The bacterial RelE/StbE replicon stabilization toxin poses a mixed chemical problem. At this site, aromatic and aliphatic side chains lie among lysines, an arginine and several acids, so a nanobody must cover greasy surface while accommodating charges of both signs.

Target: MFDFQIAETKNFQKIKQSIDKNVYDKIVNIVYPQLRSNPYFGTNIKKLKGKFEGYYRYRVGNYRLFYLIEDEKVLIVVTDFRHRQNAYG

Starting nanobody: QVQLVESGGGLVRPGGSLRLSCAASGSSFRYYDMGWYRQAPGKQRELVARIESMEITEYADSVKGRFTISRDNAKNAVYLQMNSLKPEDTAVYYCNADHVLDSDREYWGQGTQVTVSS

Modelled complex:
Amino acid sequence: MFDFQIAETKNFQKIKQSIDKNVYDKIVNIVYPQLRSNPYFGTNIKKLKGKFEGYYRYRVGNYRLFYLIEDEKVLIVVTDFRHRQNAYG
Amino acid sequence: QVQLVESGGGLVRPGGSLRLSCAASGSSFRYYDMGWYRQAPGKQRELVARIESMEITEYADSVKGRFTISRDNAKNAVYLQMNSLKPEDTAVYYCNADHVLDSDREYWGQGTQVTVSS
Repeated sequence: MFDFQIAETKNFQKIKQSIDKNVYDKIVNIVYPQLRSNPYFGTNIKKLKGKFEGYYRYRVGNYRLFYLIEDEKVLIVVTDFRHRQNAYG
Repeated sequence: QVQLVESGGGLVRPGGSLRLSCAASGSSFRYYDMGWYRQAPGKQRELVARIESMEITEYADSVKGRFTISRDNAKNAVYLQMNSLKPEDTAVYYCNADHVLDSDREYWGQGTQVTVSS
């Protein structure tokens, strides 16, 4: 059994300053533990294709949390957080 | 380790266009935010355009509407389309790669000269 570590990009650090506290608390307290356990599969997880090939997203209500997995470092790199209307465009 | 090689610079008349290219080698390209900076003689290097790994863009006010940055993660390349060029755009243009996590992992190309002159 192993847990992944979470790292937030510099871009995500800027974004989180504008994220509603209740939403960010859900990210840290619910989403991150699930990602640490299994970042590849889950009800809210999807591997992306096309121009975002290699990225994953986690569905958080009306928002999408985007991340990359550095498997050899056992590391999840959280890159972006977008409203579902703007998530892929 | 990332190595960056710029190309596409040259001499162009005011109102003309150029397209700069930057080829990146080494590390995984999508872990880097990419940018173009420029430095005219006697001036500080300044941001021209930046494109993040998820393609959010940022432009200096002086180039908005005239310059377009883009990236192709499959080709490990970043581009700067420069339209409606002005003499004030004359500078050496540098490609920049800035790691999305580690501020100390920043790399620069050797630069390509752009000269806008009658």

All structures and outcomes here are computed, and none is confirmed by experiment. Numbering runs sequentially along each chain, without an antibody scheme. Mutations are always in the nanobody, and target residues are marked as such. Each trial modifies the incumbent, the best design so far.

Problem: Trial 1 is His99Tyr + Val100Ser, in CDR3. Both original residues hydrogen-bond through backbone to target Lys10, and Val100 touches target Thr9. Which is predicted to bind more strongly, variant or incumbent?

Solution: The incumbent. The variant cannot be placed reliably, so its contacts are unknown and neither mutation can be singled out.

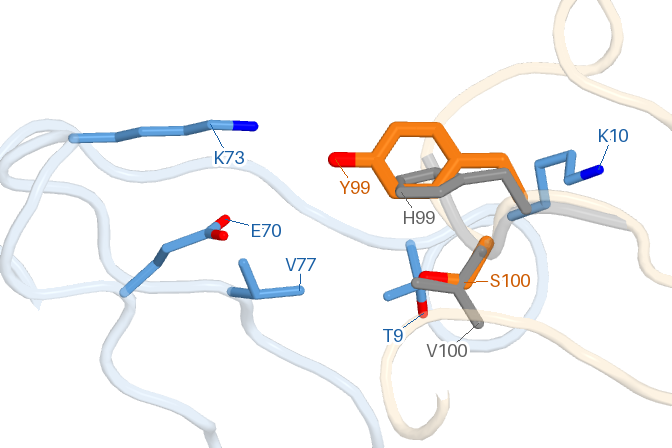
His99Tyr + Val100Ser near target Thr9, Lys10 and Glu70, with old side chains gray, new ones orange and target residues blue. Throughout, dashed lines are the polar contacts of just the one model drawn; the discussion ignores those that don't recur across predictions.

Problem: In CDR1, Arg30 lies against target Tyr55 and Leu68. What verdict would you give trial 2, Arg30Lys?

Solution: Neutral; predicted binding is flat, and the incumbent stays. Lysine touches only target Leu68, suggesting that the tyrosine contact is dispensable.

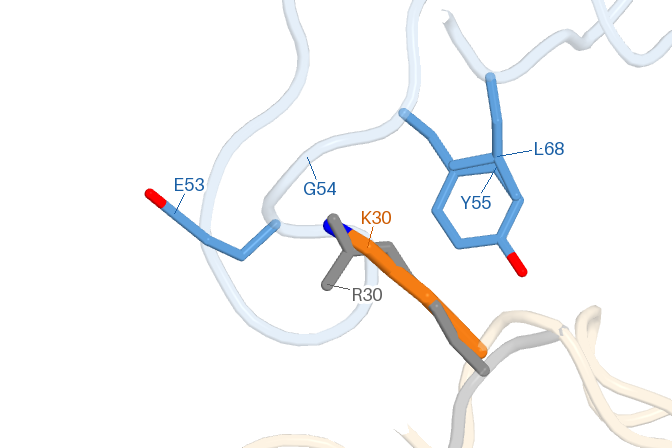
Arg30Lys beside target Tyr55 and Leu68.

Problem: Trial 3, Arg30Trp + Val100Thr, alters the residues touching target Tyr55 and Leu68, and Thr9 and Lys10, respectively. Do we lose affinity?

Solution: Yes, predicted affinity falls sharply, and no dependable pose emerges. Either the bulky indole or the polar threonine could be responsible.

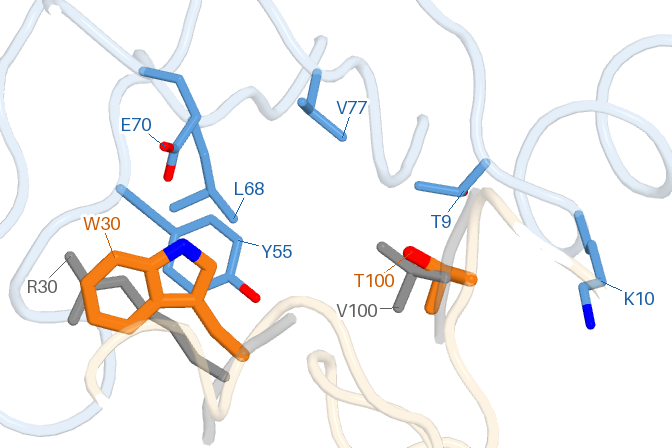
Arg30Trp + Val100Thr with target Thr9, Lys10, Tyr55 and Leu68.

Problem: Val100 sits against target Thr9 and Lys10, while Asp102 only grazes that lysine. Briefly: trial 4, Val100Leu + Asp102Asn, and binding?

Solution: The pair greatly impairs predicted binding, leaving the pose uncertain. Every replacement of Val100 has now fared badly, hinting that valine fits closely, but each comes with another mutation.

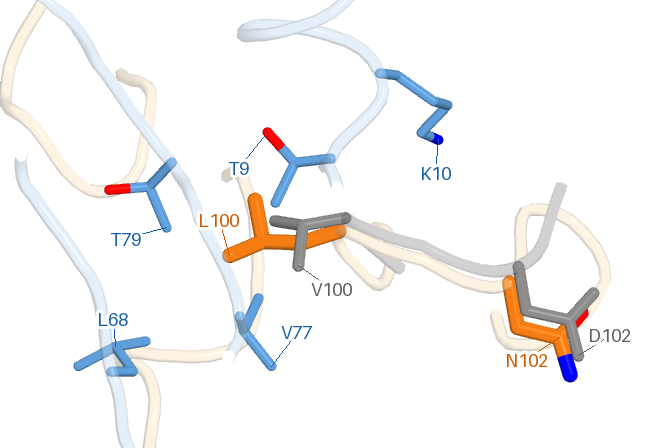
Val100Leu + Asp102Asn near target Thr9 and Lys10.

Problem: Tyr31 in CDR1 covers target Leu68, Glu70 and Val77, and Glu52 in CDR2 hydrogen-bonds to target Asn11. May I ask whether trial 5, Tyr31Phe + Glu52Lys, reduces the hold?

Solution: No, the predicted hold becomes firmer, and this is the new incumbent. Phe31 keeps the same partners and may suit the mostly greasy patch better without a hydroxyl. Yet Lys52 approaches the like-charged target Lys14, and Glu55 loses its salt bridge to target Lys51, so the contacts do not readily explain the gain.

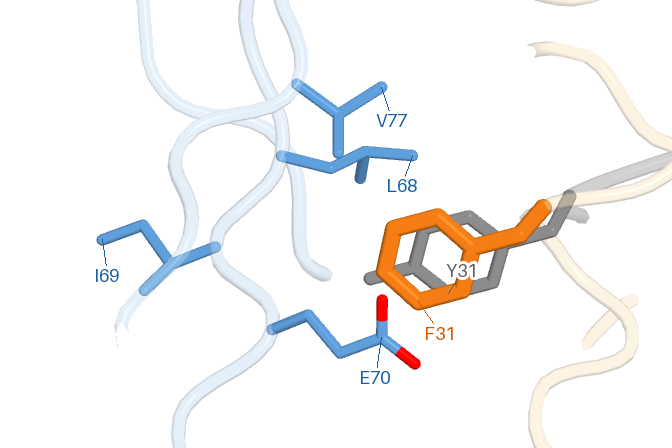
Tyr31Phe against target Leu68, Glu70 and Val77.

Problem: Glu55 in CDR2 now just brushes target Phe52. Does trial 6, Glu55Leu, favour binding or disfavour it?

Solution: Neither, the prediction suggests, and it is not kept. Leucine rests on target Lys51 and Phe52, but Ser53 loses its packing against target Tyr55, perhaps cancelling the benefit.

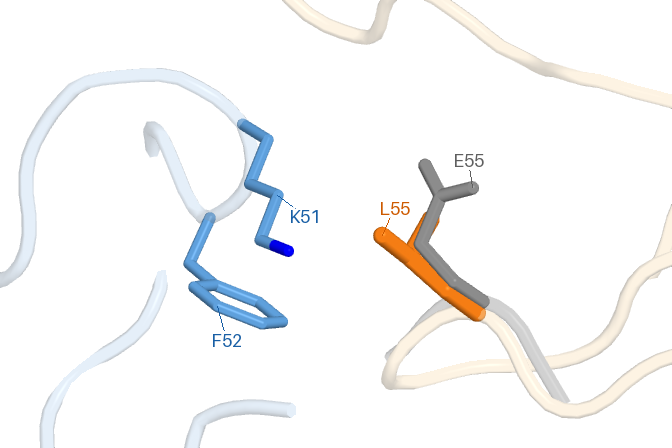
Glu55Leu beside target Lys51 and Phe52.

Problem: Trial 7 is Ser53Arg + Ile56Lys, in CDR2. Ser53 touches target Tyr55 and Thr79, while Ile56 skims target Asn11, Asp80 and Arg82. Which ranks higher, variant or incumbent?

Solution: The incumbent is predicted to bind far more strongly, and the variant has no trustworthy pose. Arginine may crowd the site, or the added charges may repel target Arg82.

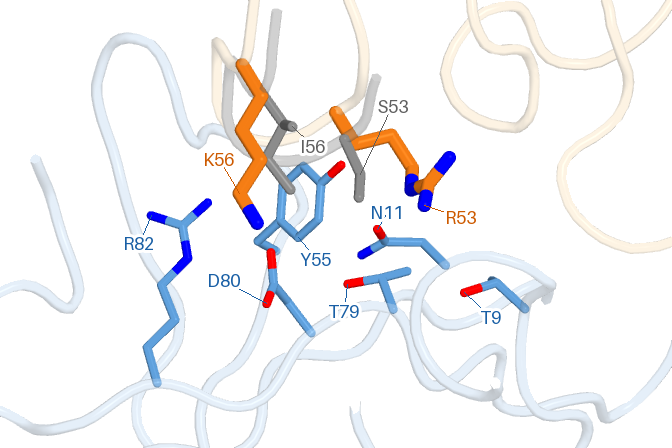
Ser53Arg + Ile56Lys among target Tyr55, Thr79, Asp80 and Arg82.

Problem: Glu55 lightly contacts target Phe52, as Ile56 does target Asn11, Asp80 and Arg82. What is your verdict on trial 8, Glu55Leu + Ile56Leu?

Solution: Very favourable; predicted binding rises greatly, and both mutations enter the incumbent. Leu55 meets target Lys51 and Phe52, while Leu56 remains peripheral. Hydrogen bonds appear from Lys52 to target Asn11, Ser53 to target Asp80, and Met54, through backbone, to target Tyr55. Since Glu55Leu alone is neutral, Ile56Leu matters, by itself or in combination, perhaps because moving the side-chain branch away from the backbone lets CDR2 settle.

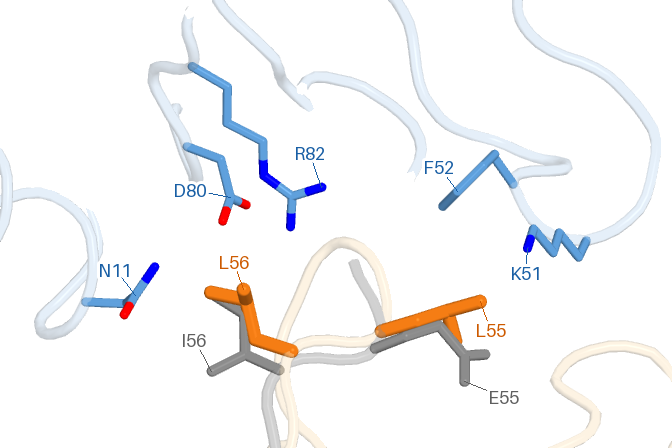
Glu55Leu + Ile56Leu near target Lys51, Phe52 and Arg82.

Problem: Tyr32 has no persistent partner on the target, and Leu56 grazes target Asn11 and Arg82. If trial 9 makes Tyr32Asn + Leu56Ile, do we lose affinity?

Solution: Yes, predicted affinity drops steeply, although Ile56 presses against target Arg82. This fits a preference for leucine, but Asn32, still without a steady contact, might also unsettle CDR1.

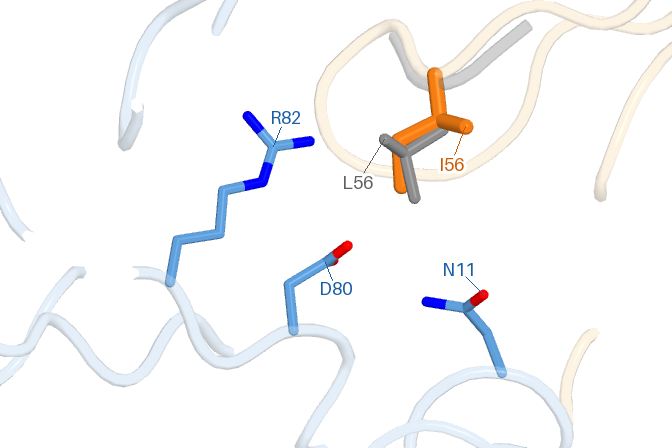
Leu56Ile near target Asn11, Asp80 and Arg82.

Problem: Phe31 covers target Leu68, Glu70 and Val77, and Leu55 rests on target Lys51 and Phe52. In short: trial 10, Phe31Tyr + Leu55His, and binding?

Solution: Predicted binding is badly impaired. His55 keeps its neighbours and adds a hydrogen bond to the backbone of target Lys51, but Tyr31 loses target Glu70, and Ser53 trades its bond with target Asp80 for one with target Tyr55. Added polarity at either position may be costly.

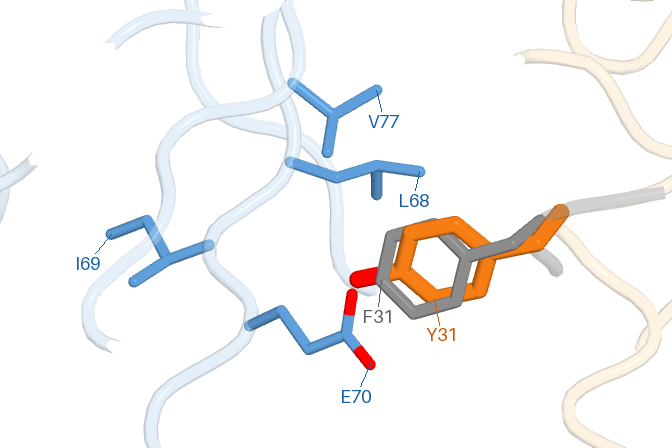
Phe31Tyr against target Leu68, Glu70 and Val77.

Problem: Arg30 now leans only on target Leu68. If you don't mind my asking, does Arg30Lys reduce the hold in trial 11?

Solution: No, the predicted hold is unaffected, and arginine stays. Lysine makes the same contact, so a long, positive side chain of either kind seems adequate.

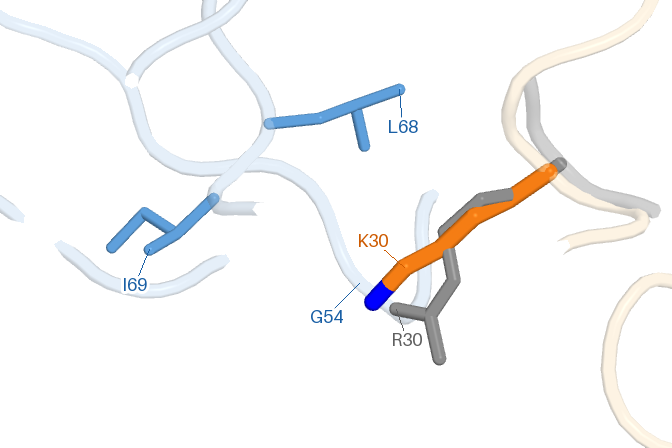
Arg30Lys near target Gly54, Leu68 and Ile69.

Problem: Ser53 touches target Tyr55 and Thr79 and hydrogen-bonds to target Asp80. Does trial 12, Ser53Gly, favour or disfavour binding?

Solution: It favours predicted binding and joins the incumbent. Glycine makes little contact itself, but Met54 exchanges a backbone hydrogen bond with target Arg82 for one with target Asp80, Leu55 reaches that arginine, and Phe31 reaches target Ile69. Removing the side chain probably gives the loop room or flexibility to reseat.

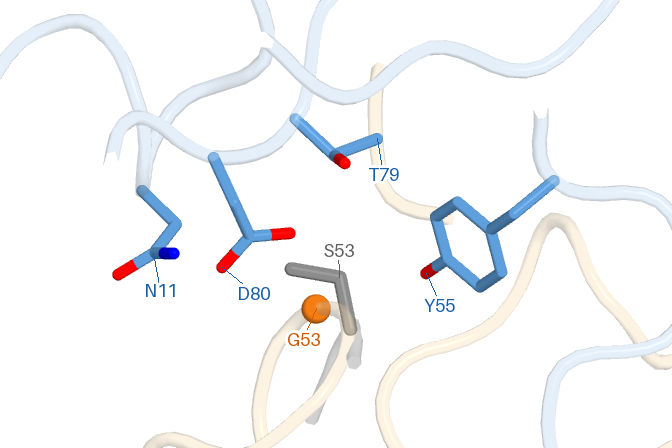
Ser53Gly near target Tyr55, Thr79 and Asp80.

Problem: Arg30 touches target Gly54 and Leu68, and Phe31 spans target Leu68, Ile69, Glu70 and Val77. How does trial 13, Arg30Glu + Phe31Trp, rank against the incumbent?

Solution: The incumbent is far stronger in the prediction. Both new residues keep the old partners, yet CDR3 loses its salt bridge and backbone bonds to target Lys10. The larger ring or the reversed charge may shift the nanobody.

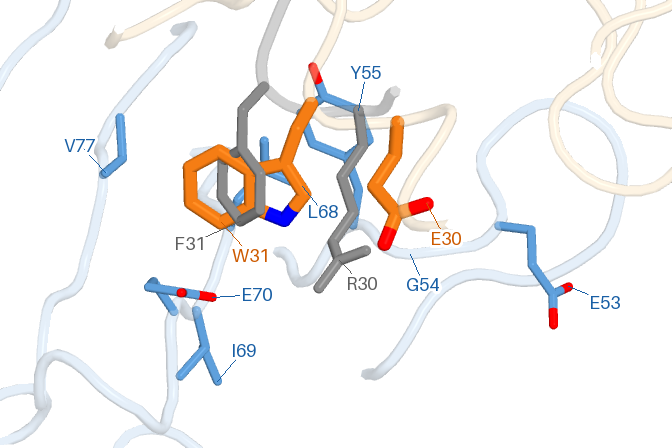
Arg30Glu + Phe31Trp with target Gly54, Leu68, Glu70 and Val77.

Problem: Leu55 contacts target Phe52, Arg82 and Tyr88, and Asp98 in CDR3 forms a salt bridge with target Lys10. What verdict does trial 14, Leu55Gly + Asp98Leu, deserve?

Solution: Unfavourable; predicted binding goes down. Gly55 hardly reaches the target, Leu98 finds no lasting partner, and Met54 loses its backbone bonds to target Tyr55 and Asp80. Lost packing is a plausible cause, though the mutations cannot be separated.

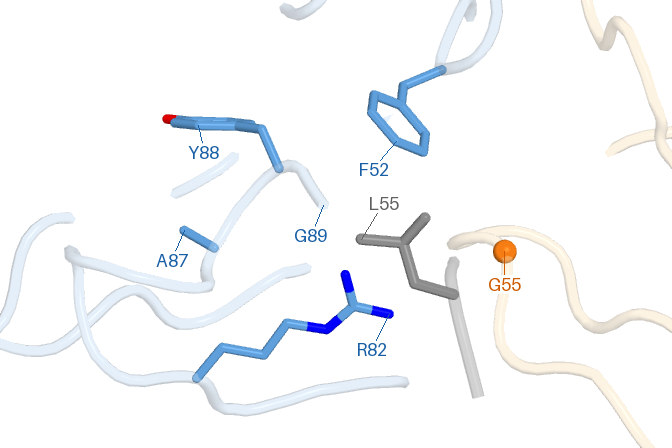
Leu55Gly near target Phe52, Arg82 and Tyr88.

Problem: Trial 15, Phe31Leu, replaces the ring lying over target Leu68, Ile69, Glu70 and Val77. Do we lose affinity?

Solution: Yes, predicted affinity falls. Leucine keeps the other partners but misses target Ile69, suggesting that a broad, flat ring covers this patch better.

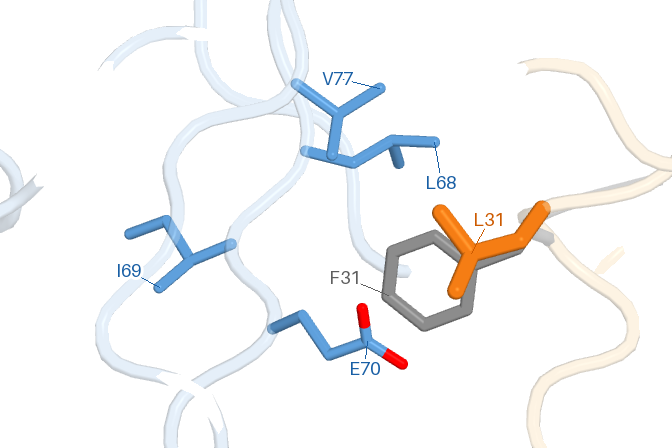
Phe31Leu against target Leu68, Ile69, Glu70 and Val77.

Problem: In CDR3, Asp98 pairs with target Lys10, and Arg105 sits near the like-charged target Lys73. Briefly: trial 16, Asp98Glu + Arg105Leu, and binding?

Solution: No predicted effect, so the incumbent stands. Neither new residue engages the target steadily, and the backbone bonds to target Lys10 disappear. Relieved repulsion may offset these losses, or the bonds may be worth little.

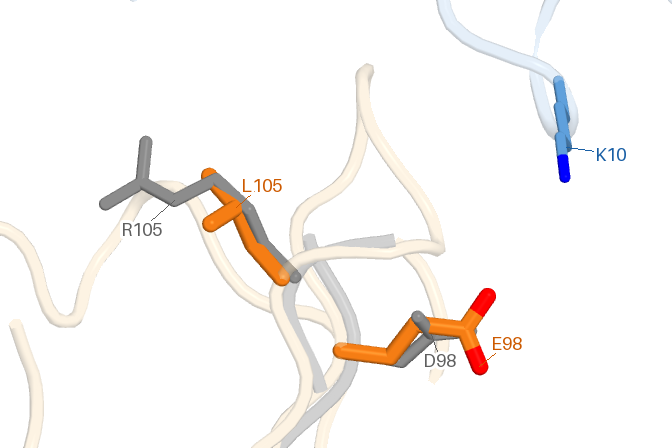
Asp98Glu + Arg105Leu with target Lys10.

Problem: His99 makes a backbone hydrogen bond to target Lys10. Might I ask whether trial 17, His99Arg, reduces the hold?

Solution: Yes, the predicted hold is reduced. Arginine gains a salt bridge to target Glu70 but approaches target Lys73. CDR3's bonds to target Lys10 vanish, as does Phe31's contact with target Val77. Since trial 16 tolerates losing the lysine bonds, repulsion and disturbed packing may matter more.

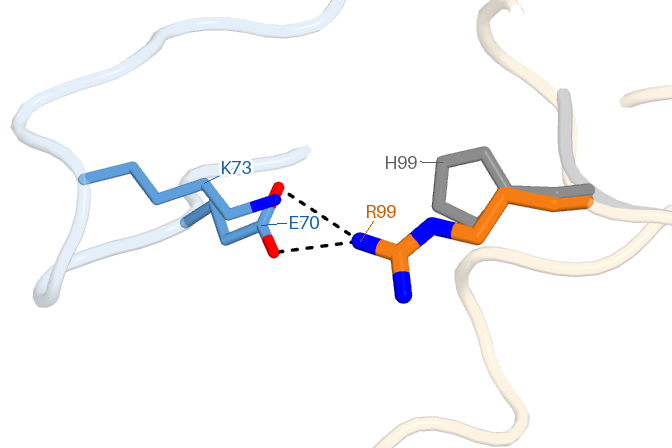
His99Arg between target Glu70 and Lys73.

Problem: Met54 nestles against target Phe52, Tyr55 and Phe66, with backbone bonds to target Tyr55 and Asp80. Leu55 touches target Phe52, Arg82 and Tyr88. Does trial 18, Met54Trp + Leu55Glu, favour or disfavour binding?

Solution: It heavily disfavours predicted binding. Trp54 keeps the aromatic neighbours without the backbone bonds, and Glu55 trades packing for a salt bridge to target Arg82. Framework residues Asp72, Asn73 and Ala74 lose contacts with target Gly50 and Lys51, suggesting that the pair displaces this side of the nanobody.

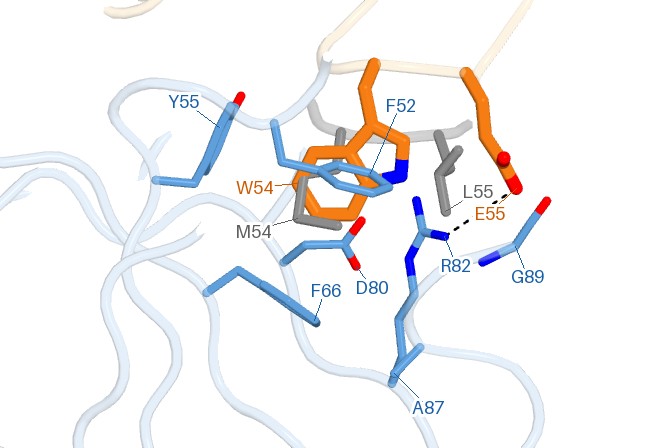
Met54Trp + Leu55Glu among target Phe52, Tyr55, Phe66 and Arg82.

Problem: Gly53 skims target Asn11, Tyr55 and Asp80, while Leu101 in CDR3 lies on target Ala7, Thr9 and Val77. Rank trial 19, Gly53Tyr + Leu101Ile, against the incumbent: which binds more strongly?

Solution: The incumbent, by a wide predicted margin. Tyr53 contacts target Tyr55, Thr79 and Asp80, but Met54 loses its bond to that aspartate, and Ile101 misses target Ala7. Crowding at position 53 would fit the other variants there, though isoleucine may contribute.

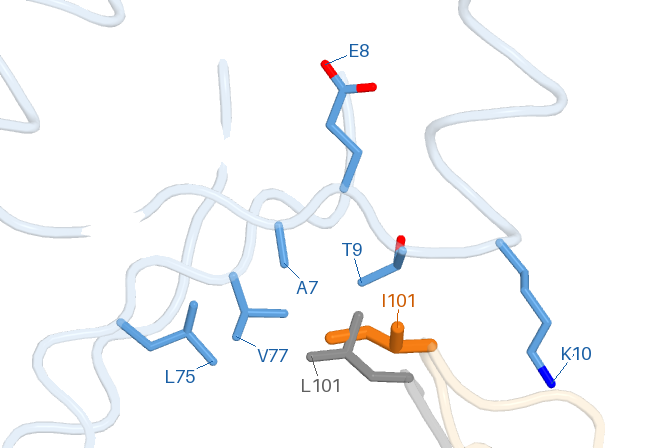
Leu101Ile near target Ala7, Thr9 and Val77.

The best design is the incumbent from trial 12, carrying Tyr31Phe + Glu52Lys + Ser53Gly + Glu55Leu + Ile56Leu. It has a confidently modelled interface and is predicted to bind far better than the start.

Final nanobody: QVQLVESGGGLVRPGGSLRLSCAASGSSFRFYDMGWYRQAPGKQRELVARIKGMLLTEYADSVKGRFTISRDNAKNAVYLQMNSLKPEDTAVYYCNADHVLDSDREYWGQGTQVTVSS

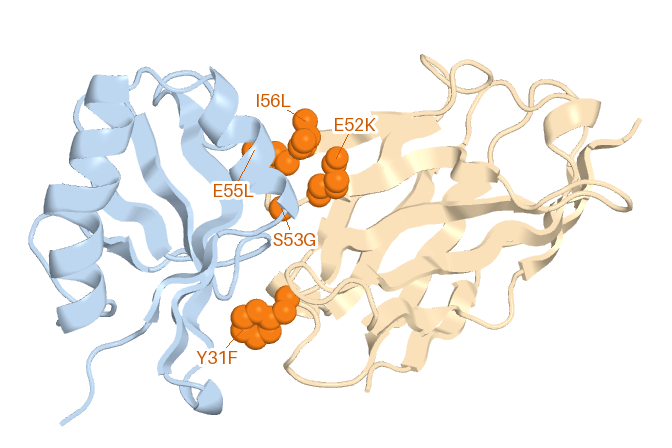
The whole final complex, with the target pale blue, the nanobody pale orange and side chains that differ from the start as orange spheres.

For this target, the predictions favour well-fitted nonpolar side chains in CDR1 and CDR2: Phe31 over target Leu68, Ile69 and Val77, Met54 among target Phe52, Tyr55 and Phe66, and Leu55 against target Phe52, Arg82 and Tyr88. Glycine at 53 and leucine at 56 seem to help seat CDR2, while position 30 accepts arginine or lysine. In CDR3, His99, Val100 and Leu101 follow the target stretch from Ala7 to Lys10 and are best retained, though only His99 is tested alone. Framework residues 72 to 74 add contacts along the target loop from Gly50 to Glu53.

The predictions discourage leucine at 31 and arginine at 99 and, on the weaker evidence of paired mutations, tryptophan at 30, 31 or 54 and large side chains at 53. They also warn against pursuing a new salt bridge or hydrogen bond at the expense of the surrounding fit.